The target is a winged helix-turn-helix domain-containing protein from Methanonatronarchaeum.

Target sequence: MKKRSEWEIYHDILESLATNGSMKKTSLMHDIHMSWKPFNNHFGYLTKKGFIEQNGDSYKLTENGKELQNYKLTENGKELQKNLRHIKKTLR

Starting antibody Fv, with the heavy and light chains each numbered sequentially: VH: QVQLVQSGAEVKKPGASVKVSCKAFGYSFTLFEIHWVRQAPGQGLEWVGWITPYNGNTNYAQKFQGRVTMTRDTSISTAYMELSRLRSDDTAVYYCARDFELFFPGFIWGQGTMVTVSS VL: DIQMTQSPSSVSASVGDRVTIACRASESISNYLNWYQQRPGKAPQLLIYAASNLESGVPSRFSGSGSGTDFTLTINSLQPEDFATYYCQQKSDDTSTFGGGTKLEIK

Predicted starting complex, target first:
């Protein structure tokens, strides 16, 4: 069974918001199939760093969040994703 | 290639200010933090602070609070650090560095800018 | 703020020796620790990330270990190009504090 890398977790959060637009935090957590604690850590990081912003009771991508979501498709994003898998593996 | 190119060396008198620039190449400037780290001659690395280029948010080491200002101009992919009320113990090489905090690959460093404060 | 204590502050060694450098954090930083090498007149360069992962292009004679508060950089069979200063860096919180450095000198 394959566990998600840190980059895959961040990507799933960003892609869910890109696909569904504005979402409540709990709906996002359920959409990406995460438990509360690891979700809050990743979501909190994305919000603090300006990739996600609050919109009433819901949340949406900022323009910078949209750019991060698309970064994965470049050669630099592919190399970064490889490094994240190594880091996540070690952190376990 | 990812590269950070810094402005040239500065010689300043005590009480003056200095503004160092850091131009980014080869990546999406707004995605990553820019950190500033200094190193006095013969001394270790000292973290000064960071700026988030997307929104301009900053975090300064307590030692520099009130004397340092970090800004950026996203239209030219450039970050700035201004240090005011300079004194002789501010003599150091000042580095900018791109941080990919999301992914833990470490800093990518500029070449450094020597700032000399002497009377 | 997380304090990083690095030891020793300097070490003299010969080509072919094994050298071990220690870094201790004032509180647990899990494995959010990097090691850098700095040659005179140059910017630091990343050697090890997340306590034990070699950066691309770093020779296998370098290794890192530890988690929590106690971390070690080991250099097996020193080479002439390894004589430099080494720094640990924590990345556990909103800051990026460094250890005081270890200068590795030729004996």

All structures and binding outcomes here are predictions drawn from computed models of the interface, not measurements.

## Step 1: heavy E33D

With heavy E33D in CDR-H1, the antibody is predicted to bind better. Both glutamate and aspartate lie against target K49 and form a salt bridge with it, but aspartate is one methylene shorter. The pose shifts, bringing heavy L31 against target N64 and letting heavy N55 hydrogen-bond to the backbone of target K48. The shorter acid may allow a closer fit while preserving the charge pair. This variant becomes the working design.

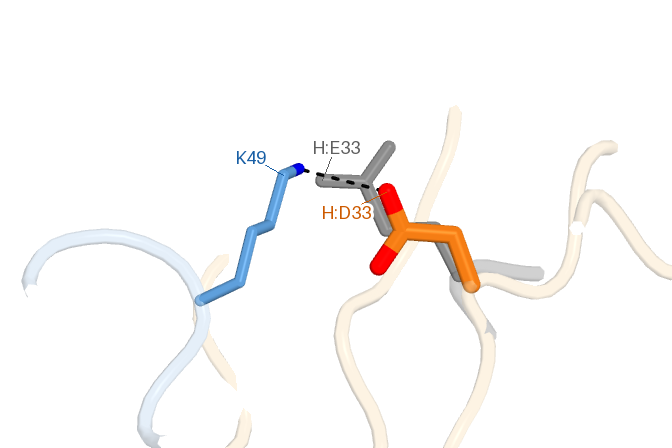
Heavy E33D beside target K49, with the old side chain gray, the new one orange and target residues blue. Here and below, any dashes link polar atoms that lie close in one sampled model; a bond that most other predictions lack is treated as absent in the text.

## Step 2: heavy S28G, F32M, N57I and F100Y

The predicted effect of combining heavy S28G, F32M, N57I and F100Y is negative. In the working design, heavy S28 hydrogen-bonds to target E67, heavy F32 and F100 rest against target Y71, and heavy N57 grazes target K48. Glycine lacks the serine hydroxyl, and methionine gives up an aromatic face. Either loss could matter, but the variant cannot be placed reliably and no change is isolated. All four are dropped.

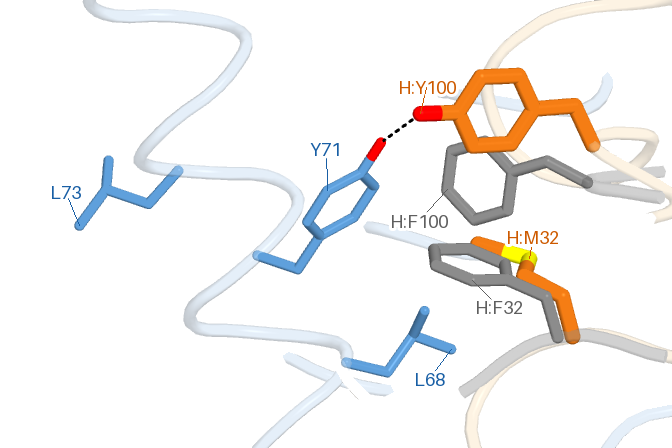
Heavy F100Y and F32M near target L68, Y71 and L73.

## Step 3: heavy L31T and I108Y

A variant carrying heavy L31T and I108Y is predicted to bind much worse. Heavy L31 nestles among target N64, E67, L68 and Y71, whereas heavy I108 in CDR-H3 has no consistent target contact. The smaller, more polar threonine probably covers this helical surface poorly, although the new pose is uncertain and heavy I108Y may share the blame. The working design stands.

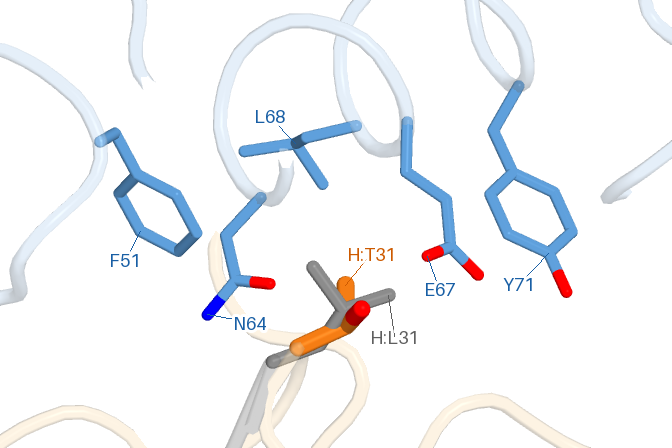
Heavy L31T among target N64, E67, L68 and Y71.

## Step 4: heavy R98F

Heavy R98F has a strongly negative predicted effect and is discarded. The arginine only brushes target Y71, and the variant has no dependable pose, so direct contacts do not explain the result. An arginine at the base of CDR-H3 often supports the loop's shape, a role phenylalanine may be unable to fill.

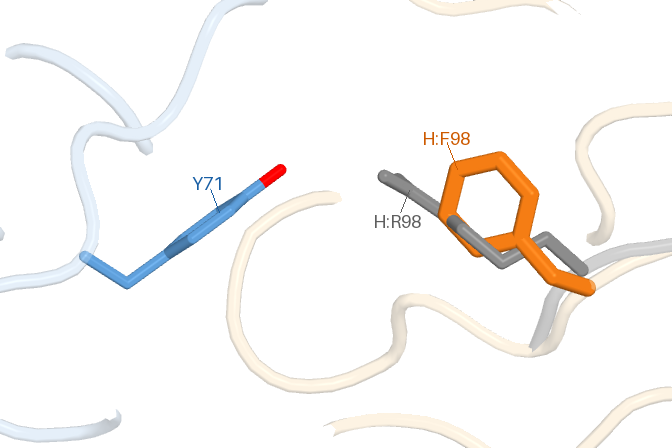
Heavy R98F near target Y71, with the variant overlaid on the earlier pose.

## Step 5: heavy F104H

After heavy F104H, the antibody is predicted to bind about as well as before. The pose moves, but neither ring at this CDR-H3 position touches the target consistently, which may be why the added polarity matters so little. The working design keeps phenylalanine.

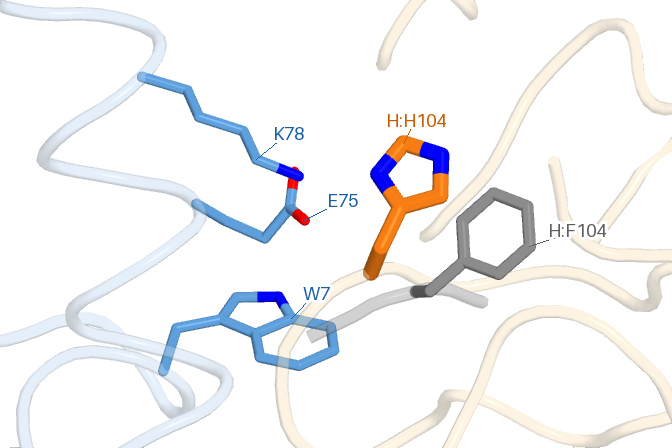
Heavy F104H with target W7, E75 and K78.

## Step 6: heavy S28T, F100L, F104P and P105G

Together, heavy S28T, F100L, F104P and P105G have a positive predicted effect. Heavy T28 retains a hydroxyl and the hydrogen bond to target E67. In CDR-H3, heavy L100 meets target Y45 and F51, whereas phenylalanine met target Y71. Heavy P104 gains a contact with target W7, whose flat indole suits a proline ring, and heavy G105 makes no lasting contact.

As the pose adjusts, heavy E101 hydrogen-bonds to target Y10 and, through its own backbone, to target Y45. Heavy L31 leaves target N64, and heavy F103 leaves target W7. Moving the proline and adding a flexible glycine plausibly reshapes the loop, but no single change can take the credit. All four enter the working design.

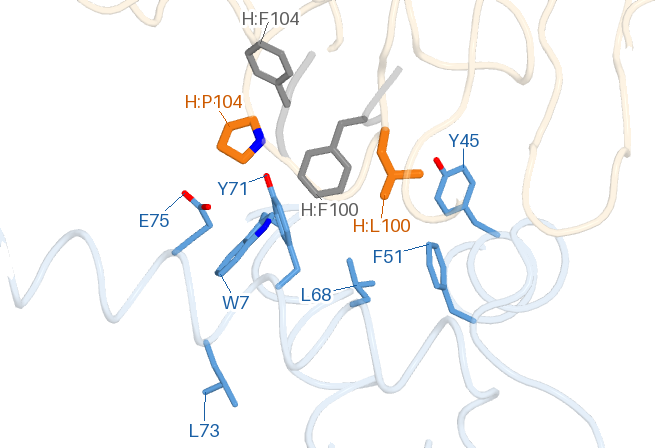
Heavy F100L and F104P with target W7, Y45, F51 and Y71.

## Step 7: heavy L102P, P104F and G105A, light Y32R

The combination of heavy L102P, P104F and G105A with light Y32R is predicted to bind worse. Heavy L102 spans target Y10, Y45 and L46, while proline reaches only the first of these. Heavy F104 merely skims target W7. In CDR-L1, light R32 replaces tyrosine's hydrogen bond and packing at target E6 with a salt bridge. The altered pose also separates heavy L100 from target Y45 and F51 and breaks the hydrogen bond from heavy E101 to target Y10. The new charge pair apparently cannot offset these losses, and the set is rejected.

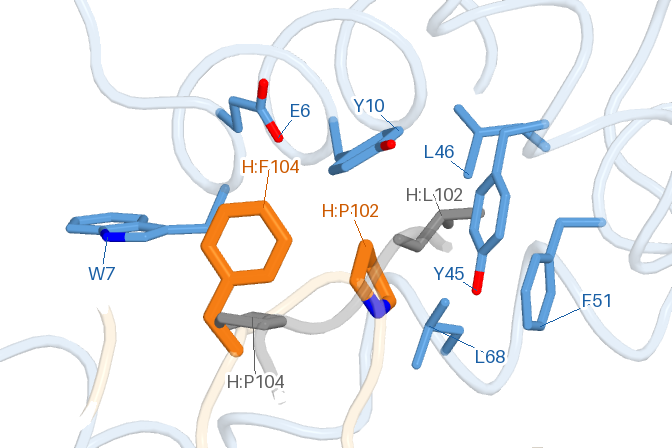
Heavy L102P and P104F with target W7, Y10, Y45 and L46.

## Step 8: heavy L31F

With heavy L31F alone, the antibody is predicted to bind much worse. Phenylalanine keeps leucine's contacts with target E67, L68 and Y71 and adds target N64. However, the pose shifts: heavy T28 loses its hydrogen bond to target E67, and heavy L100 comes away from target Y45 and F51. The ring seems too bulky to fit without displacing other parts of the interface. Leucine stays.

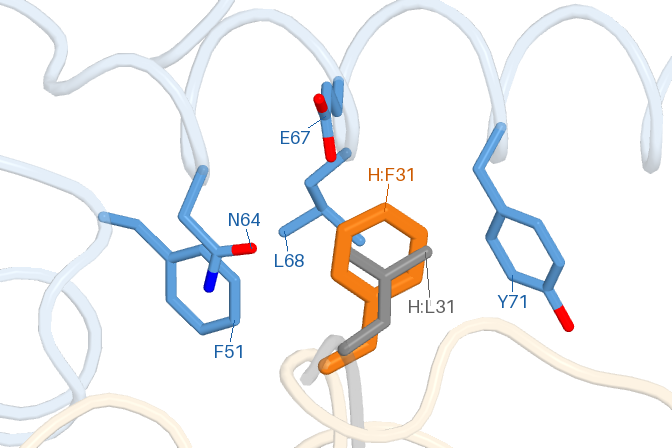
Heavy L31F among target N64, E67, L68 and Y71.

## Step 9: heavy Y54D

For heavy Y54D in CDR-H2, the predicted effect is strongly negative. Tyrosine lies against target G50 and N64, where glycine's lack of a side chain lets a ring approach the backbone. No reliable pose emerges for the variant, but a short, charged aspartate is unlikely to cover the same surface. Tyrosine is retained.

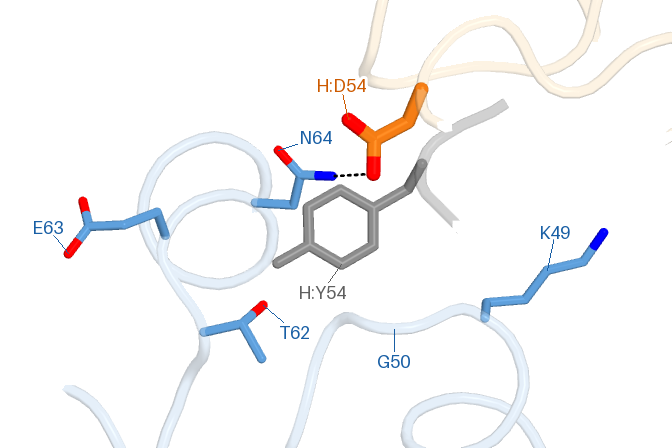
Heavy Y54D near target G50, T62, E63 and N64.

## Step 10: heavy F32Y, D33A and L100F, light D94S

Heavy F32Y, D33A and L100F with light D94S give a variant predicted to bind much worse. In the working design, heavy D33 and light D94 form salt bridges with target K49 and K48, respectively. Heavy F32 contacts target Y71, and heavy L100 contacts target Y45 and F51. Removing the acids that face these lysines is a likely cost, though the pose is unresolved and the aromatic changes may contribute. None is kept.

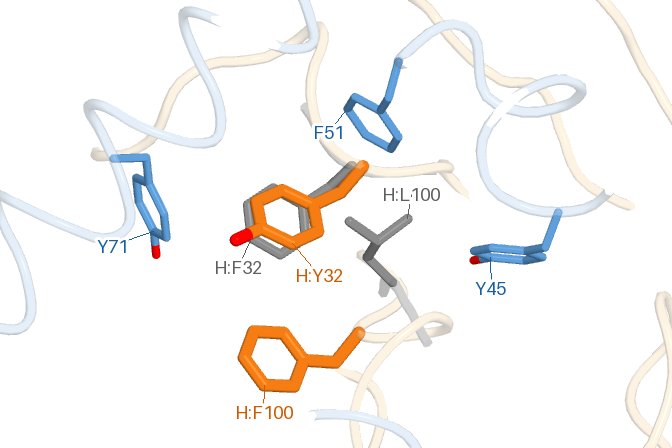
Heavy L100F and F32Y near target Y45, F51 and Y71, with the variant overlaid on the earlier pose.

## Step 11: heavy Y54Q, N55F, F103Y and P104N

The predicted effect of heavy Y54Q, N55F, F103Y and P104N is strongly negative. These changes remove the ring beside target G50 and N64, the amide that bonds to the backbone of target K48, and the proline against target W7. They also add a hydroxyl to heavy F103, which sits against target L68, Y71 and K72. Without a trustworthy pose or single changes to compare, the costs cannot be separated. The working design is unchanged.

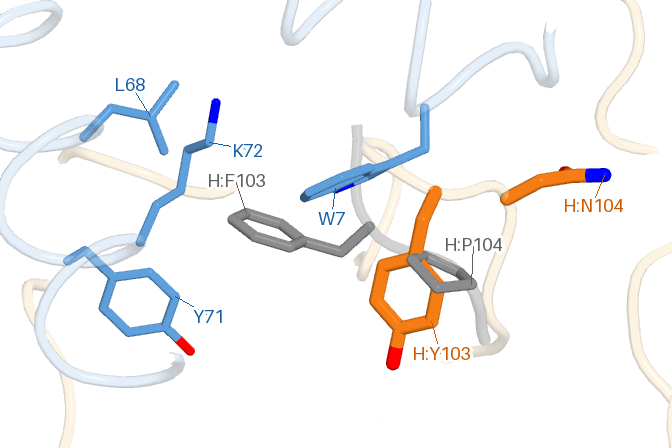
Heavy F103Y and P104N near target W7, L68, Y71 and K72, with the variant overlaid on the earlier pose.

## Step 12: heavy F32Y and Y54T

The variant with heavy F32Y and Y54T is predicted to bind much worse and is set aside. Its placement is uncertain, but threonine probably cannot replace the ring against target G50 and N64, consistent with step 9. Heavy F32Y, which adds a hydroxyl beside target Y71, also appears in step 10 and cannot be cleared of blame.

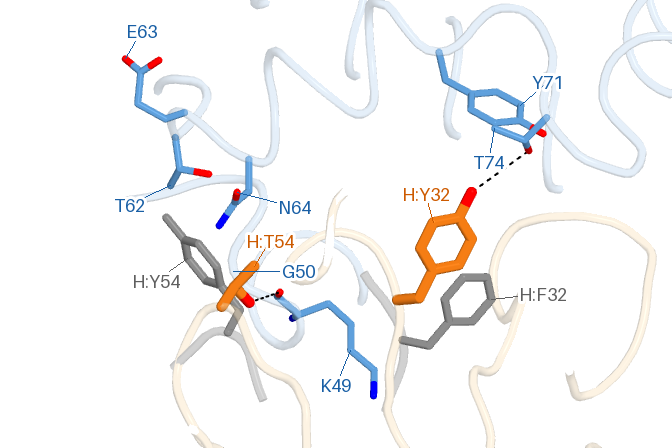
Heavy Y54T and F32Y with target G50, N64 and Y71.

## Step 13: heavy L31F and E101I

Pairing heavy L31F with E101I has a strongly negative predicted effect. Heavy I101 keeps the backbone hydrogen bond and packing with target Y45, reaches target K49 and removes a negative charge close to target E6, but it gives up the hydrogen bond to target Y10. Heavy F31 again adds target N64, while heavy T28 and L100 suffer the same losses as in step 8. The bulky ring could therefore account for much of the result. Neither change is adopted.

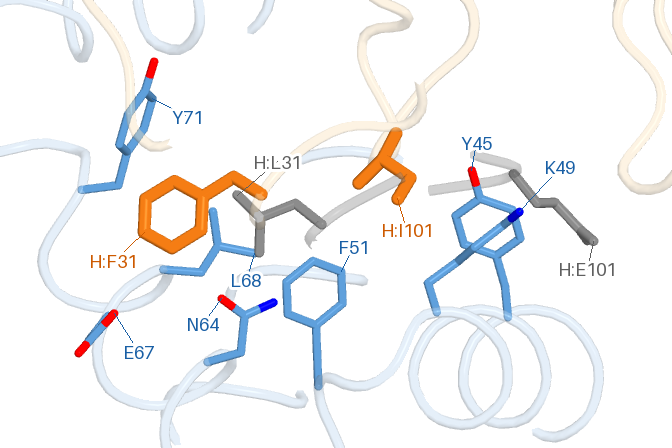
Heavy L31F and E101I with target Y45, K49, N64, E67 and Y71.

## Step 14: heavy L100F and E101Y

With heavy L100F and E101Y, the antibody is predicted to bind worse. Heavy F100 fails to keep leucine's contacts with target Y45 and F51. Heavy Y101 still touches target Y45 but loses the hydrogen bonds to it and to target Y10. In the shifted pose, heavy L102 trades target L46 for F51, and heavy F103 replaces heavy P104 against target W7. The loop appears to accommodate this pair of rings poorly, and both are dropped.

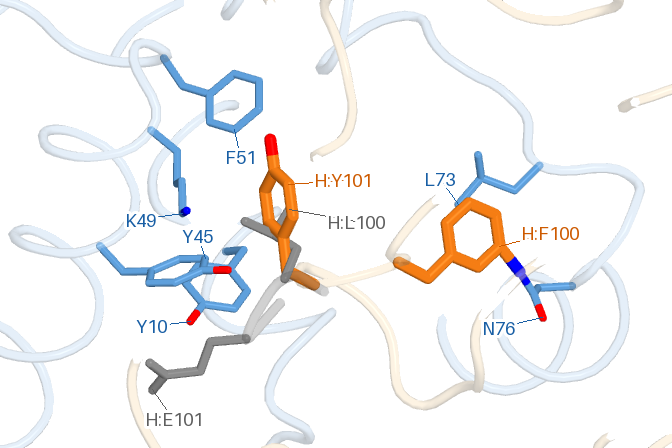
Heavy E101Y and L100F with target Y10, Y45 and F51.

## Step 15: heavy D99G, light D93W

Heavy D99G with light D93W gives a variant predicted to bind much better. Neither aspartate has a consistent target contact, nor does the new glycine. Light W93 in CDR-L3, however, lies against target E6, W7, Y10 and Y45, and its backbone hydrogen-bonds to target Y45. A broad indole suits this aromatic patch.

Elsewhere, the backbone of heavy G26 hydrogen-bonds to target N76, heavy Y27 meets target Y71, and heavy F32 reaches target L80. Heavy L100 leaves target Y45 and F51, while heavy D33 loses its packing against target K49 but keeps the salt bridge. Tryptophan offers the most visible explanation, yet glycine may help by relaxing CDR-H3, so the credit belongs to the pair. Both enter the working design.

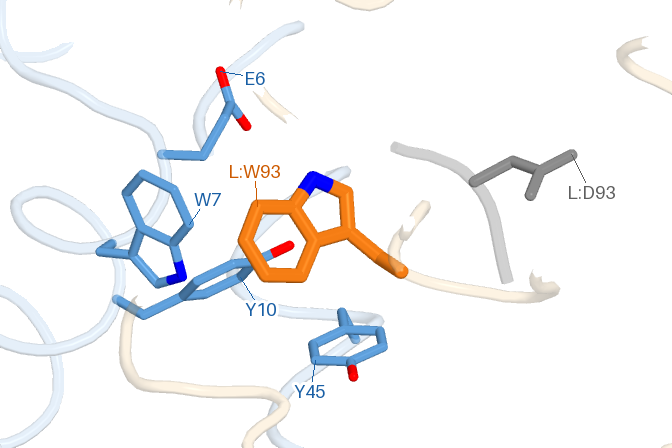
Light D93W with target E6, W7, Y10 and Y45, with the earlier binder overlaid on the new pose.

## The resulting design

The best design overall comes from step 15 and is predicted to bind much better than the starting antibody. It carries heavy S28T, E33D, D99G, F100L, F104P and P105G with light D93W, and its interface is modelled with confidence.

Final sequence: VH: QVQLVQSGAEVKKPGASVKVSCKAFGYTFTLFDIHWVRQAPGQGLEWVGWITPYNGNTNYAQKFQGRVTMTRDTSISTAYMELSRLRSDDTAVYYCARGLELFPGGFIWGQGTMVTVSS VL: DIQMTQSPSSVSASVGDRVTIACRASESISNYLNWYQQRPGKAPQLLIYAASNLESGVPSRFSGSGSGTDFTLTINSLQPEDFATYYCQQKSWDTSTFGGGTKLEIK

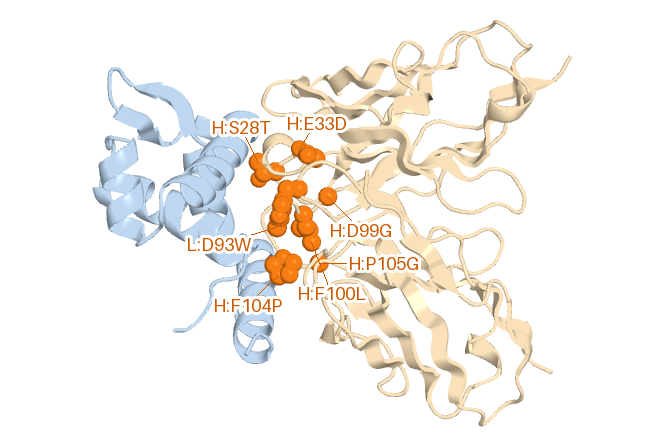
The final complex, with the target pale blue, the binder pale orange and side chains that differ from the start as orange spheres.

The predictions favor broad nonpolar coverage of the target's helices. Light W93 covers the aromatic patch around target W7, Y10 and Y45, and heavy L102 contacts target Y10, L46 and F51. Heavy L100 and F103 meet target L80, while heavy P104 fits against target W7, N83, L84 and I87. Outside these loops, the models prefer a medium-sized leucine at heavy 31 and a tyrosine ring at heavy 54.

Around this packing, the predictions favor matched polar partners: a short acid at heavy 33 for target K49, amides at heavy 55 and 57 for the backbone of target K48, and a hydroxyl at heavy 30 for target N64. They disfavor a bulky ring at heavy 31, smaller polar residues at heavy 54, phenylalanine in place of heavy R98, and paired rings at heavy 100 and 101. The preferences at heavy 31, 33, 54 and 98 have support from single changes, whereas the others are inferred from combined changes or modelled contacts.